The target is the ribosomal processing cysteine protease Prp, from the Terrabacteria group.

Target sequence: MIRVEIKKNHIKISGHAMFDEYGKDIVCAAVSAIVTTSINGILRIDEKAINYKVSKDELSIDILKDDHVTDVLILNMISLLKDLEKQYSKNIKVNEEV

Starting nanobody, numbered sequentially along the chain: EVQLVESGGGLVQPGGSLRLSCAASGFTFSKYFMGWFRQAPGQEREFVAAISQDGDYTDYSDSAEGRFTISRDNAKNTVYLQMNSLKPEDTGVYFCARFLQFFGIRLAAVWGQGTQVTVSS

The two are predicted to dock like this:
């Protein structure tokens, strides 16, 4: 299961590999595309707006600037991950702290 | 402008070693994965090795595992590929790449011009 944990100014995405030969990566591929597109978009505008770090099966994003473009792209990323969760609730879980 | 400049290629006999270097400029080097791809004539560019932003995670193709070592020096904005036990099959143009990686999916945004590696007797 992929787990998305959302805190103020920090997002962590982690997961266990879900194996079958053909389909383990449909949800992983979707998550990777959503997240990578969002990170790349923010970094192309302002490399100082975020940091991201990838380890073996975890990615973290630190939001370093309070600006409109970064906020919109991050909110869009989170919204799409929640839409993915609705379709694949056994494969991805999004937890947002209040 | 973003630039990646490879060096260190050459002609070497089978079993030999080479060390490739890639000097990076025009971006914040430490914010990106760096890696190496290679291309033999008439073939598609294939993944060789990748290294995370601070160097604590590396990934290798099956053909590179155990023979090649990727490293980076963020103070010098440089990524390296140490190639040992070279085989004729390793012959090709080696490209440095800057990319983002998650779940093993690599999206290369910038490529270098490449350096030729030739392994033959």
């Amino acid at each position: 299961m992929i787990r998305v944990e959302i805190k103020k100014n920090h997002i962590k995405i982690s997961g266990h590999a879900m194996f079958d030969e053909y389909g383990k990566d449909i949800v992983c591929a979707a998550v990777s595309a959503i997240v990578t597109t969002s990170i790349n978009g923010i970094l192309r505008i302002d490399e100082k707006a975020i940091n991201y770090k990838v380890s073996k099966d975890e990615l973290s994003i630190d939001i370093l600037k309070d600006d409109h473009v970064t906020d919109v792209l991050i909110l869009n990323m989170i919204s799409l991950l929640k839409d993915l969760e609705k379709q694949y609730s056994k494969n991805i879980k999004v937890n947002e702290e209040v | 402008e973003v630039q990646l400049v490879e060096s260190g290629g050459g002609l070497v006999q089978p079993g030999g070693s080479l060390r490739l270097s890639c000097a990076a400029s025009g971006f914040t080097f430490s914010k990106y994965f760096m890696g190496w791809f290679r291309q033999a004539p008439g073939q598609e560019r294939e993944f060789v090795a990748a290294i995370s932003q601070d160097g604590d995670y590396t990934d290798y193709s099956d053909s590179a595992e155990g023979r090649f070592t990727i490293s980076r020096d963020n103070a010098k904005n440089t990524v390296y590929l140490q190639m040992n036990s070279l085989k004729p099959e390793d012959t090709g143009v080696y490209f440095c790449a800057r990319f983002l990686q998650f779940f093993g999916i690599r999206l290369a945004a910038v490529w270098g011009q490449g350096t030729q590696v030739t392994v033959s007797s």

All structures and effects on binding described here are computed predictions, not measurements.

## Variant 1: I105S

The replacement I105S, in the binder's CDR3, underperforms the starting design in silico. The isoleucine rests against target A29, and serine is smaller and more polar, so losing that hydrophobic contact is a plausible cause. The variant cannot be placed reliably on the target, which leaves the serine's contacts unknown. The starting design remains the parent sequence, the best so far and the basis for further replacements.

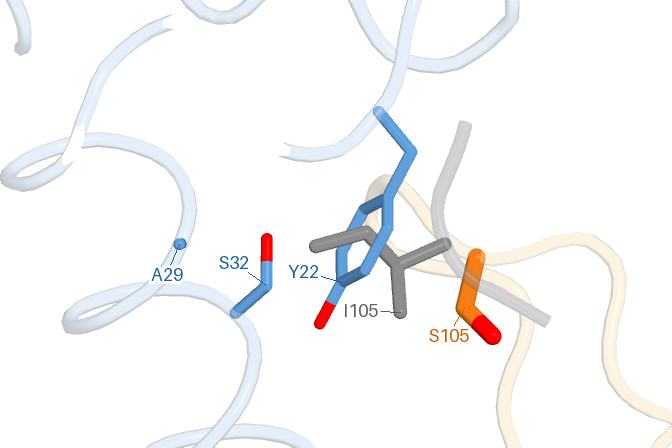
Binder I105S beside target Y22, A29 and S32, with the old side chain gray, the new one orange and target residues blue. The close-ups each come from a single predicted structure, whose polar contacts are dashed; a bond that most other predictions lack is treated as absent in the text.

## Variant 2: F27Y+Y32T+D54I

F27Y+Y32T+D54I, spanning CDR1 and CDR2, underperforms in silico and is dropped. In the parent sequence, binder F27 only grazes target E47, binder Y32 lies against target L43 and hydrogen-bonds to E47, and binder D54 forms a salt bridge with target K53. Threonine lacks tyrosine's reach and isoleucine has no charge, but the modelled arrangement is uncertain and no single replacement can be blamed.

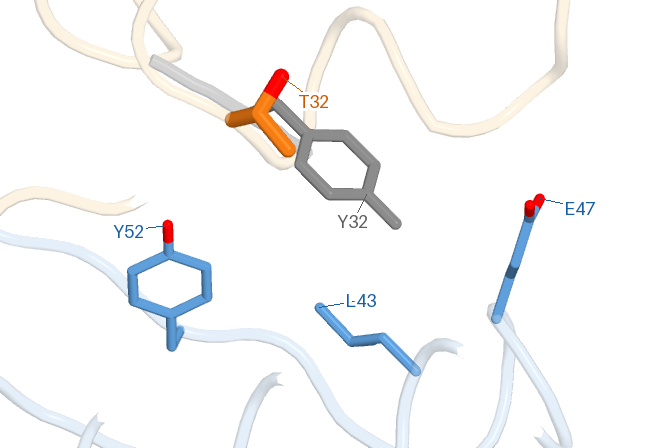
Binder Y32T with target L43, E47 and Y52.

## Variant 3: F99N

With F99N in CDR3, the design matches the parent sequence in silico, and the replacement is not kept. Phenylalanine and asparagine both merely brush target Y52, which may explain why such different chemistry is tolerated. Other contacts trade off: binder F33 gains a backbone hydrogen bond to target Y52, for example, while binder L107 loses touch with target T36.

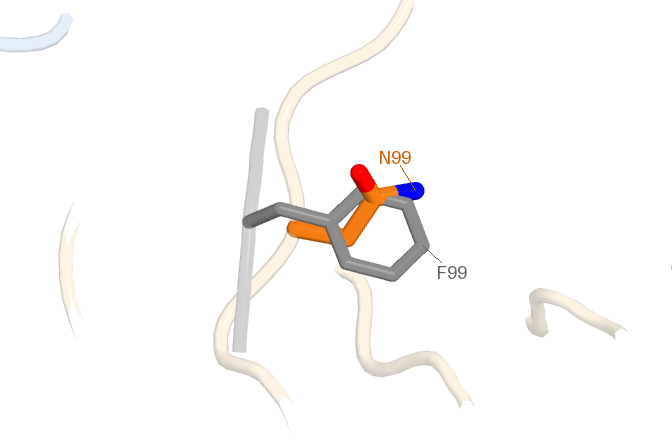
Binder F99N, with no target residue near enough to draw.

## Variant 4: Q53G+F102L+L107F

Q53G+F102L+L107F comes out level in silico, so the parent sequence stands. In CDR2, glycine gives up the packing and hydrogen bond that binder Q53 makes with target Y52. In CDR3, leucine at 102 keeps the backbone hydrogen bond to target S32 and contact with target L59, while exchanging target I13 for V35. The larger F107 spreads from target T36 onto S32 and A33. These gains and losses may cancel, or each may matter little.

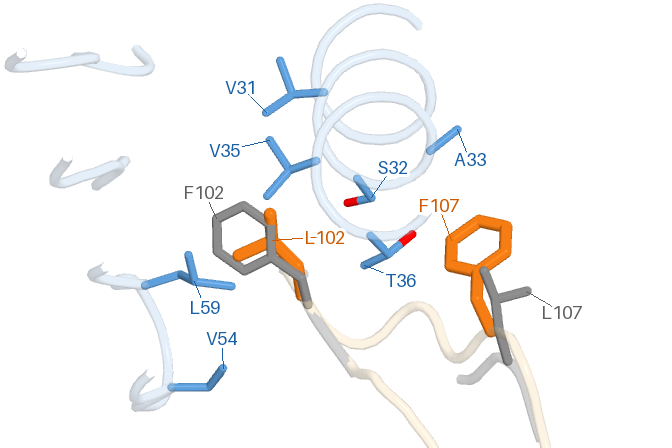
Binder F102L and L107F among target S32, A33, V35, T36 and L59.

## Variant 5: T28N

T28N in CDR1 makes no appreciable difference in silico and is left behind. Binder T28 hydrogen-bonds to target E47 through both its backbone and its side chain, whereas asparagine keeps only the backbone bond. The bond from the threonine hydroxyl therefore seems to contribute little.

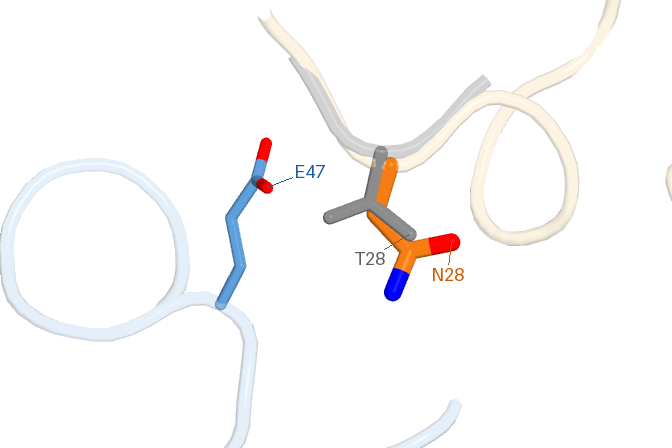
Binder T28N next to target E47.

## Variant 6: D54Y+Y57D+Q101L

The combination D54Y+Y57D+Q101L underperforms by a wide margin in silico and is discarded. In the parent's CDR2, D54 pairs with target K53 and Y57 lies along target K56, while Q101 in CDR3 only skims target Y52 and V54. Removing the acid beside one lysine and the ring beside the other could be costly, as could the leucine. Without a dependable model of the complex, these remain conjectures.

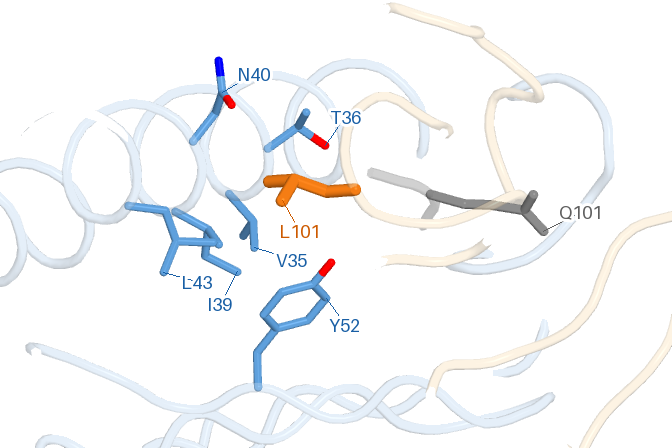
Binder Q101L with target V35, T36, I39, N40, L43 and Y52.

## Variant 7: L100N

On its own, L100N in CDR3 heavily underperforms in silico, and the leucine stays. Binder L100 nestles between T36, I39 and N40 on a target helix and Y52 on a target strand. Asparagine is similar in size, but its amide is costly to bury without hydrogen-bond partners. No reliable placement emerges for the variant, yet the result suggests that this site needs a hydrophobic side chain.

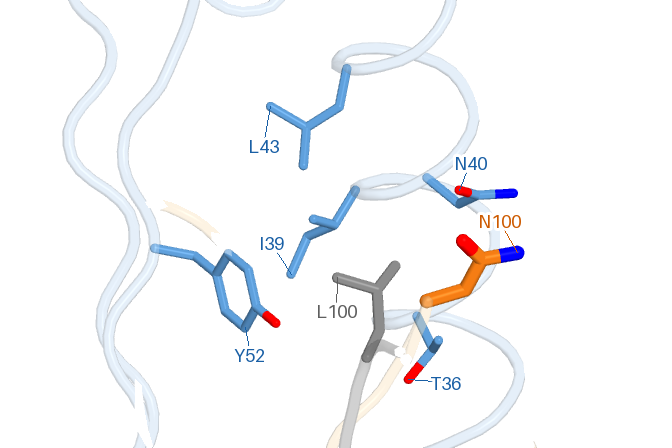
Binder L100N, laid onto the parent's pose, with target T36, I39, N40, L43 and Y52.

## Variant 8: L100I

At the same position, L100I outperforms the parent sequence in silico. Isoleucine meets the same target residues as leucine, namely T36, I39, N40 and Y52, so the contacts alone do not explain the gain. It preserves the hydrophobic character while branching closer to the backbone, which may fit the site better or steady the loop. This variant becomes the parent sequence.

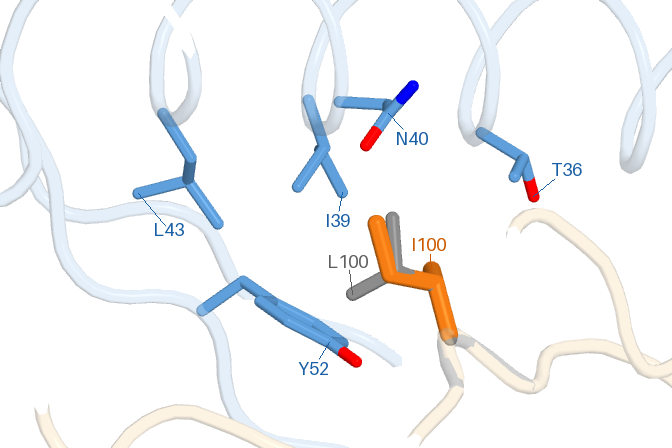
Binder L100I with target T36, I39, N40, L43 and Y52.

## Variant 9: Y32H

Y32H in CDR1 performs on a par with the new parent sequence in silico and is not adopted. Histidine gives up tyrosine's contacts with target L43 and E47 and hydrogen-bonds to target Y52 instead. The backbone of binder F33 also gains a bond to that residue, while binder K31, Q53 and I100 each shed some contact. The new polar interactions appear to make up for the losses.

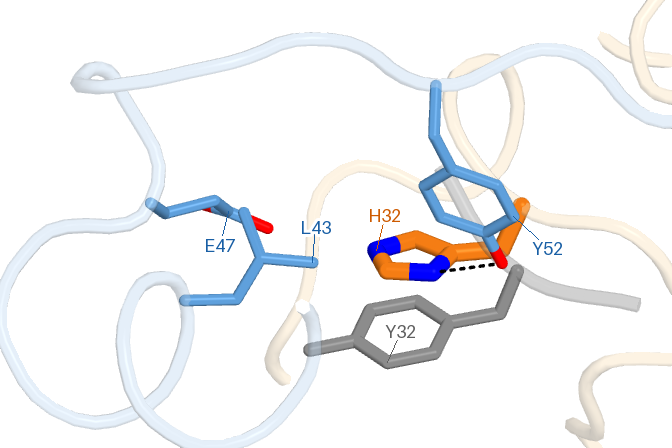
Binder Y32H near target L43, E47 and Y52.

## Variant 10: Q53G+I100L+F102L

In silico, Q53G+I100L+F102L underperforms, leaving the parent sequence unchanged. Glycine again forfeits the CDR2 contacts with target Y52. Leucine at binder position 102 holds target S32, V35 and L59 but no longer reaches I13, and position 100 keeps its partners. Undoing the favorable L100I is a likely contributor, though its share cannot be separated from the other two.

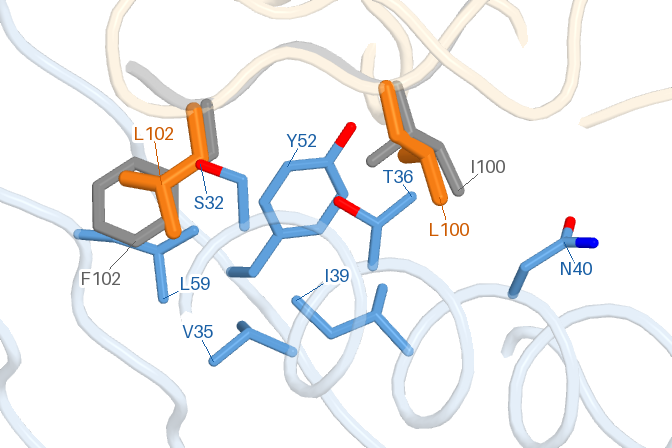
Binder F102L and I100L among target S32, V35, T36, I39, N40, Y52 and L59.

## Variant 11: K31H+D56V+F103N

K31H+D56V+F103N, with a replacement in each CDR, greatly underperforms in silico and is set aside. Histidine retains binder K31's hydrogen bond to the target E47 backbone but loses those to target I50 and N51. Binder position 56 makes little contact before or after.

Binder F103 sits against target I2, C28, V31 and S32, and asparagine trades that packing for hydrogen bonds to target Y22 and S32. Binder F102, I105 and L107 lose contacts too. Removing the ring from a largely nonpolar patch may loosen much of CDR3, although this variant does not isolate it.

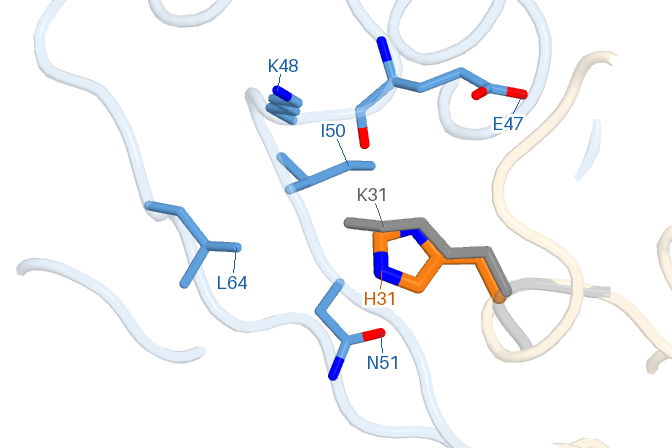
Binder K31H with target E47, K48, I50, N51 and L64.

## Variant 12: I105S

I105S, now made in the parent sequence carrying I100, underperforms in silico and is not taken up. Serine hydrogen-bonds to target S32 where isoleucine leans on target A29 and S32. Its neighbors rearrange: binder F102 loses its backbone bond to target S32, and binder F103 leaves target I2 and C28 for I13 and S14. In this version of the loop, the new bond apparently does not repay the disturbance.

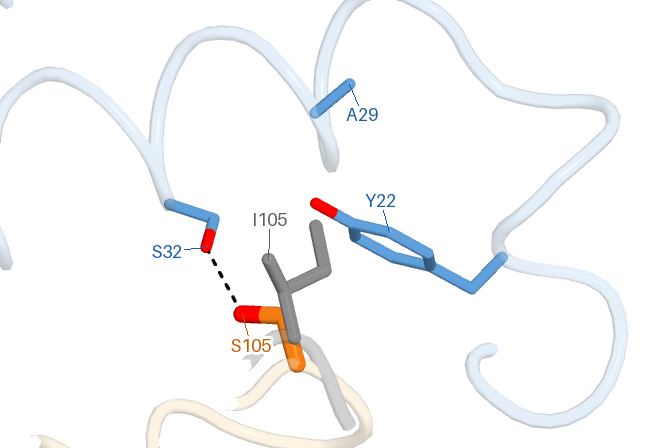
Binder I105S with target Y22, A29 and S32.

## Variant 13: L107V

Shortening a CDR3 side chain with L107V leaves performance about the same in silico, and leucine is retained. Binder L107 rests on target T36, which valine scarcely reaches. That contact seems to be a minor part of the interface.

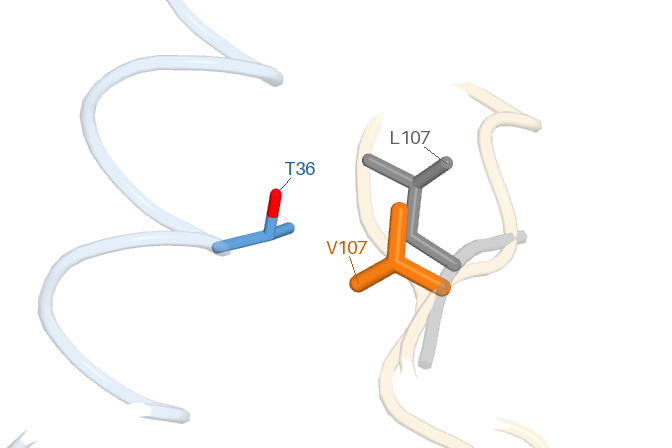
Binder L107V beside target T36.

## Variant 14: D56F

The CDR2 replacement D56F underperforms in silico and goes no further. Binder D56 makes only glancing contact with target V54, and phenylalanine finds no lasting partner. Over in CDR1, binder T28 loses its backbone bond to target E47. Local contacts explain little, but exposing a hydrophobic ring and removing an acid near target K53 could both be unfavorable.

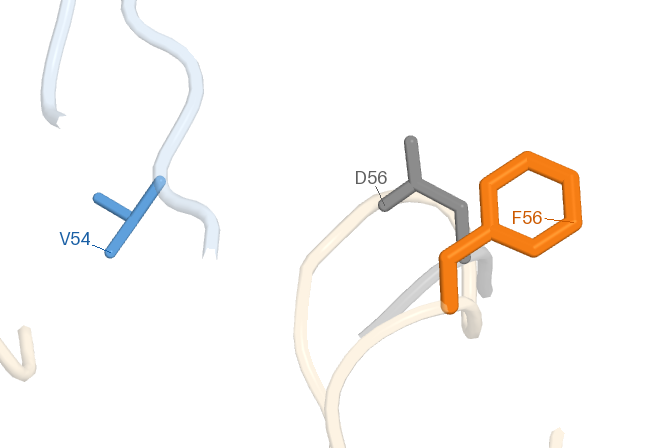
Binder D56F beside target V54.

## Variant 15: Y32A+Q53V+Q101F

Y32A+Q53V+Q101F underperforms severely in silico, so the parent sequence is kept. Unlike the glutamine before it, binder F101 packs extensively, against target V35, T36, I39, N40, Y52 and L59. However, the binder shifts on the target, its A32 and V53 make no stable contact, and its T28 and K31 lose hydrogen bonds. Binder I100 also parts from target Y52. The new ring may compete for the site I100 already fills, just as the other replacements remove support from CDR1 and CDR2.

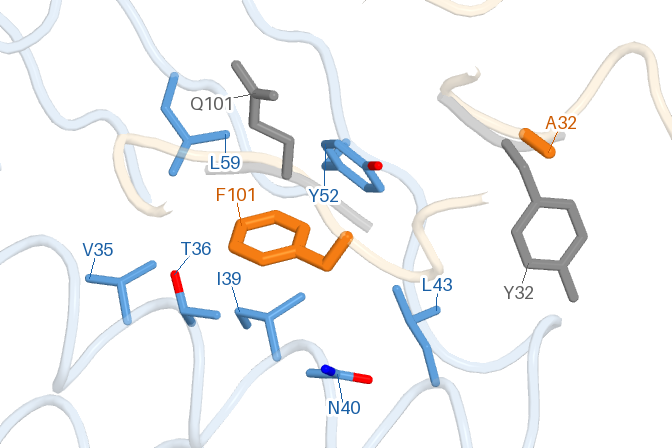
Binder Q101F and Y32A, with the old binder laid onto the new pose, among target V35, T36, I39, N40, L43, Y52 and L59.

## Variant 16: S52V+Y57N+F103N

Together, S52V+Y57N+F103N underperform sharply in silico, and none is carried forward. Binder S52 is marginal to the interface, and valine there engages nothing consistently. Asparagine at 57 loses tyrosine's packing against target S55 and K56, while asparagine at 103 offers only a hydrogen bond to target S32 in place of the ring's broad contact. The salt bridge from binder D54 to target K53 also disappears. F103N is shared with variant 11, which strengthens the suspicion against it without proving it responsible.

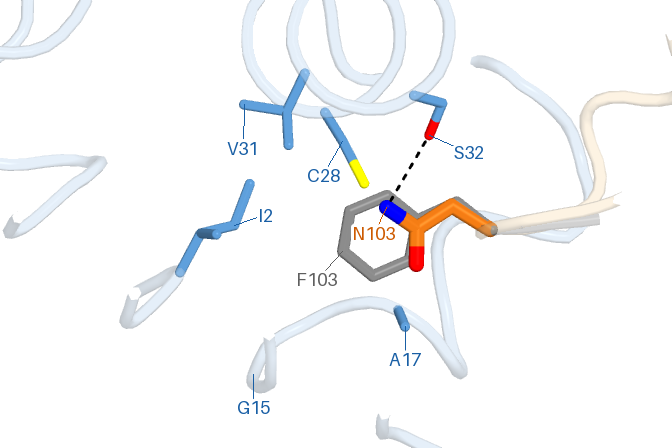
Binder F103N among target I2, G15, A17, C28, V31 and S32.

## Variant 17: Y32I

With Y32I in CDR1, the design underperforms in silico, and tyrosine stays. Isoleucine loses the contacts with target L43 and E47 and only brushes target Y52. Binder T28 and K31 also lose hydrogen bonds, to target E47 and I50 respectively. Since histidine is tolerated here, the position seems to prefer a ring that can hydrogen-bond over a purely hydrophobic side chain.

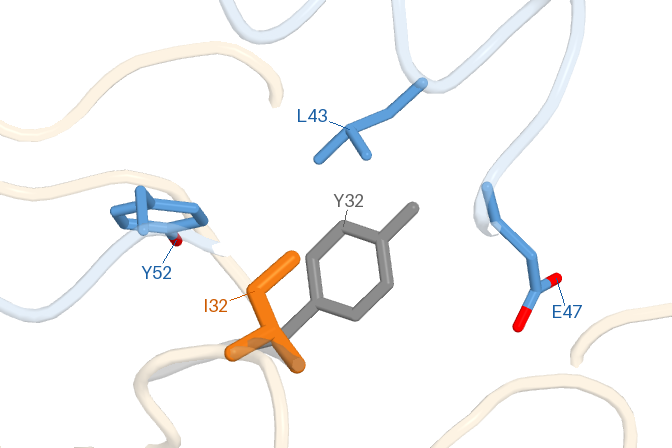
Binder Y32I near target L43, E47 and Y52.

## Variant 18: Y32H+F102M+I105S

Y32H+F102M+I105S outperforms by a wide margin in silico and becomes the parent sequence. As in variant 9, binder H32 and the F33 backbone hydrogen-bond to target Y52. Binder K31 gives up its bonds to the target backbone and settles against target N51, while binder Q53 moves its packing from target Y52 to K53. Methionine at 102 keeps phenylalanine's contacts with target I13, S32, V35 and L59, including the backbone bond to S32. Binder S105 hardly meets the target.

The size of the gain is not evident from these contacts. Alone, Y32H is neutral and I105S is unfavorable, and F102M is untested by itself. Flexible methionine may let the loop accommodate serine while keeping its backbone bond, but the credit belongs to the combination.

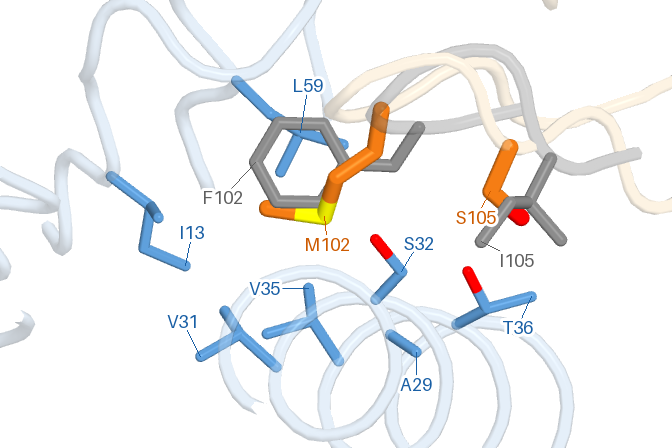
Binder F102M and I105S among target I13, A29, S32, V35 and L59.

## The resulting design

Variant 18 is the best design overall. It carries Y32H+L100I+F102M+I105S relative to the starting nanobody, which it far outperforms in silico, and its interface is modelled with confidence.

Final sequence: EVQLVESGGGLVQPGGSLRLSCAASGFTFSKHFMGWFRQAPGQEREFVAAISQDGDYTDYSDSAEGRFTISRDNAKNTVYLQMNSLKPEDTGVYFCARFIQMFGSRLAAVWGQGTQVTVSS

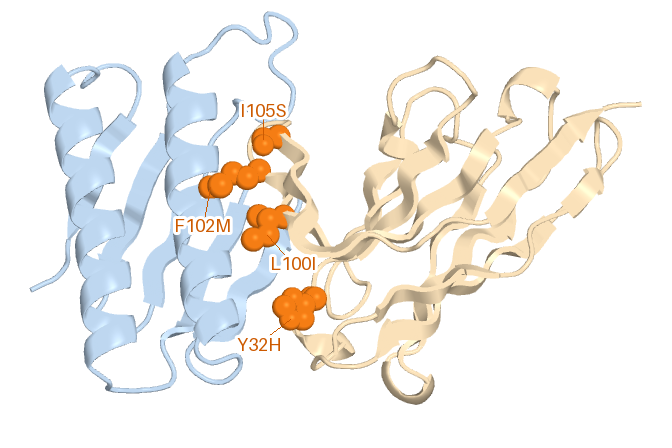
The whole final complex, with the target pale blue, the binder pale orange and the side chains that differ from the start as orange spheres.

## What this target wants from a binder

The predictions favor a hydrophobic CDR3 set against the target's helix and neighboring strands. The clearest evidence is at binder position 100, facing target T36, I39 and Y52, where isoleucine does better than leucine and asparagine does far worse. Position 102 suits a nonpolar side chain reaching target I13, V35 and L59, with its backbone bonded to target S32. Methionine serves there in the best design, together with H32 and S105. Binder F103 covers target I2, C28 and V31 and appears worth keeping, though it is only ever replaced alongside other residues.

Around this core, the predictions favor polar contacts along the target strand from N51 to K53. Binder position 32 does best with histidine or tyrosine. In the final model, binder K31 bonds to target N51, binder H32, F33 and Q53 bond to target Y52, and the acidic binder D54 and D56 both pair with target K53. The ring of binder Y57 lies over target S55 and K56. Binder positions 28, 99 and 107 tolerate the replacements tried.

The computed results argue against a polar residue at binder position 100, an aliphatic one at 32, phenylalanine at 56, and serine at 105 as a lone replacement. More tentatively, they discourage a small polar residue at 103, a bulky hydrophobic one at 101, and the loss of binder D54 or Y57.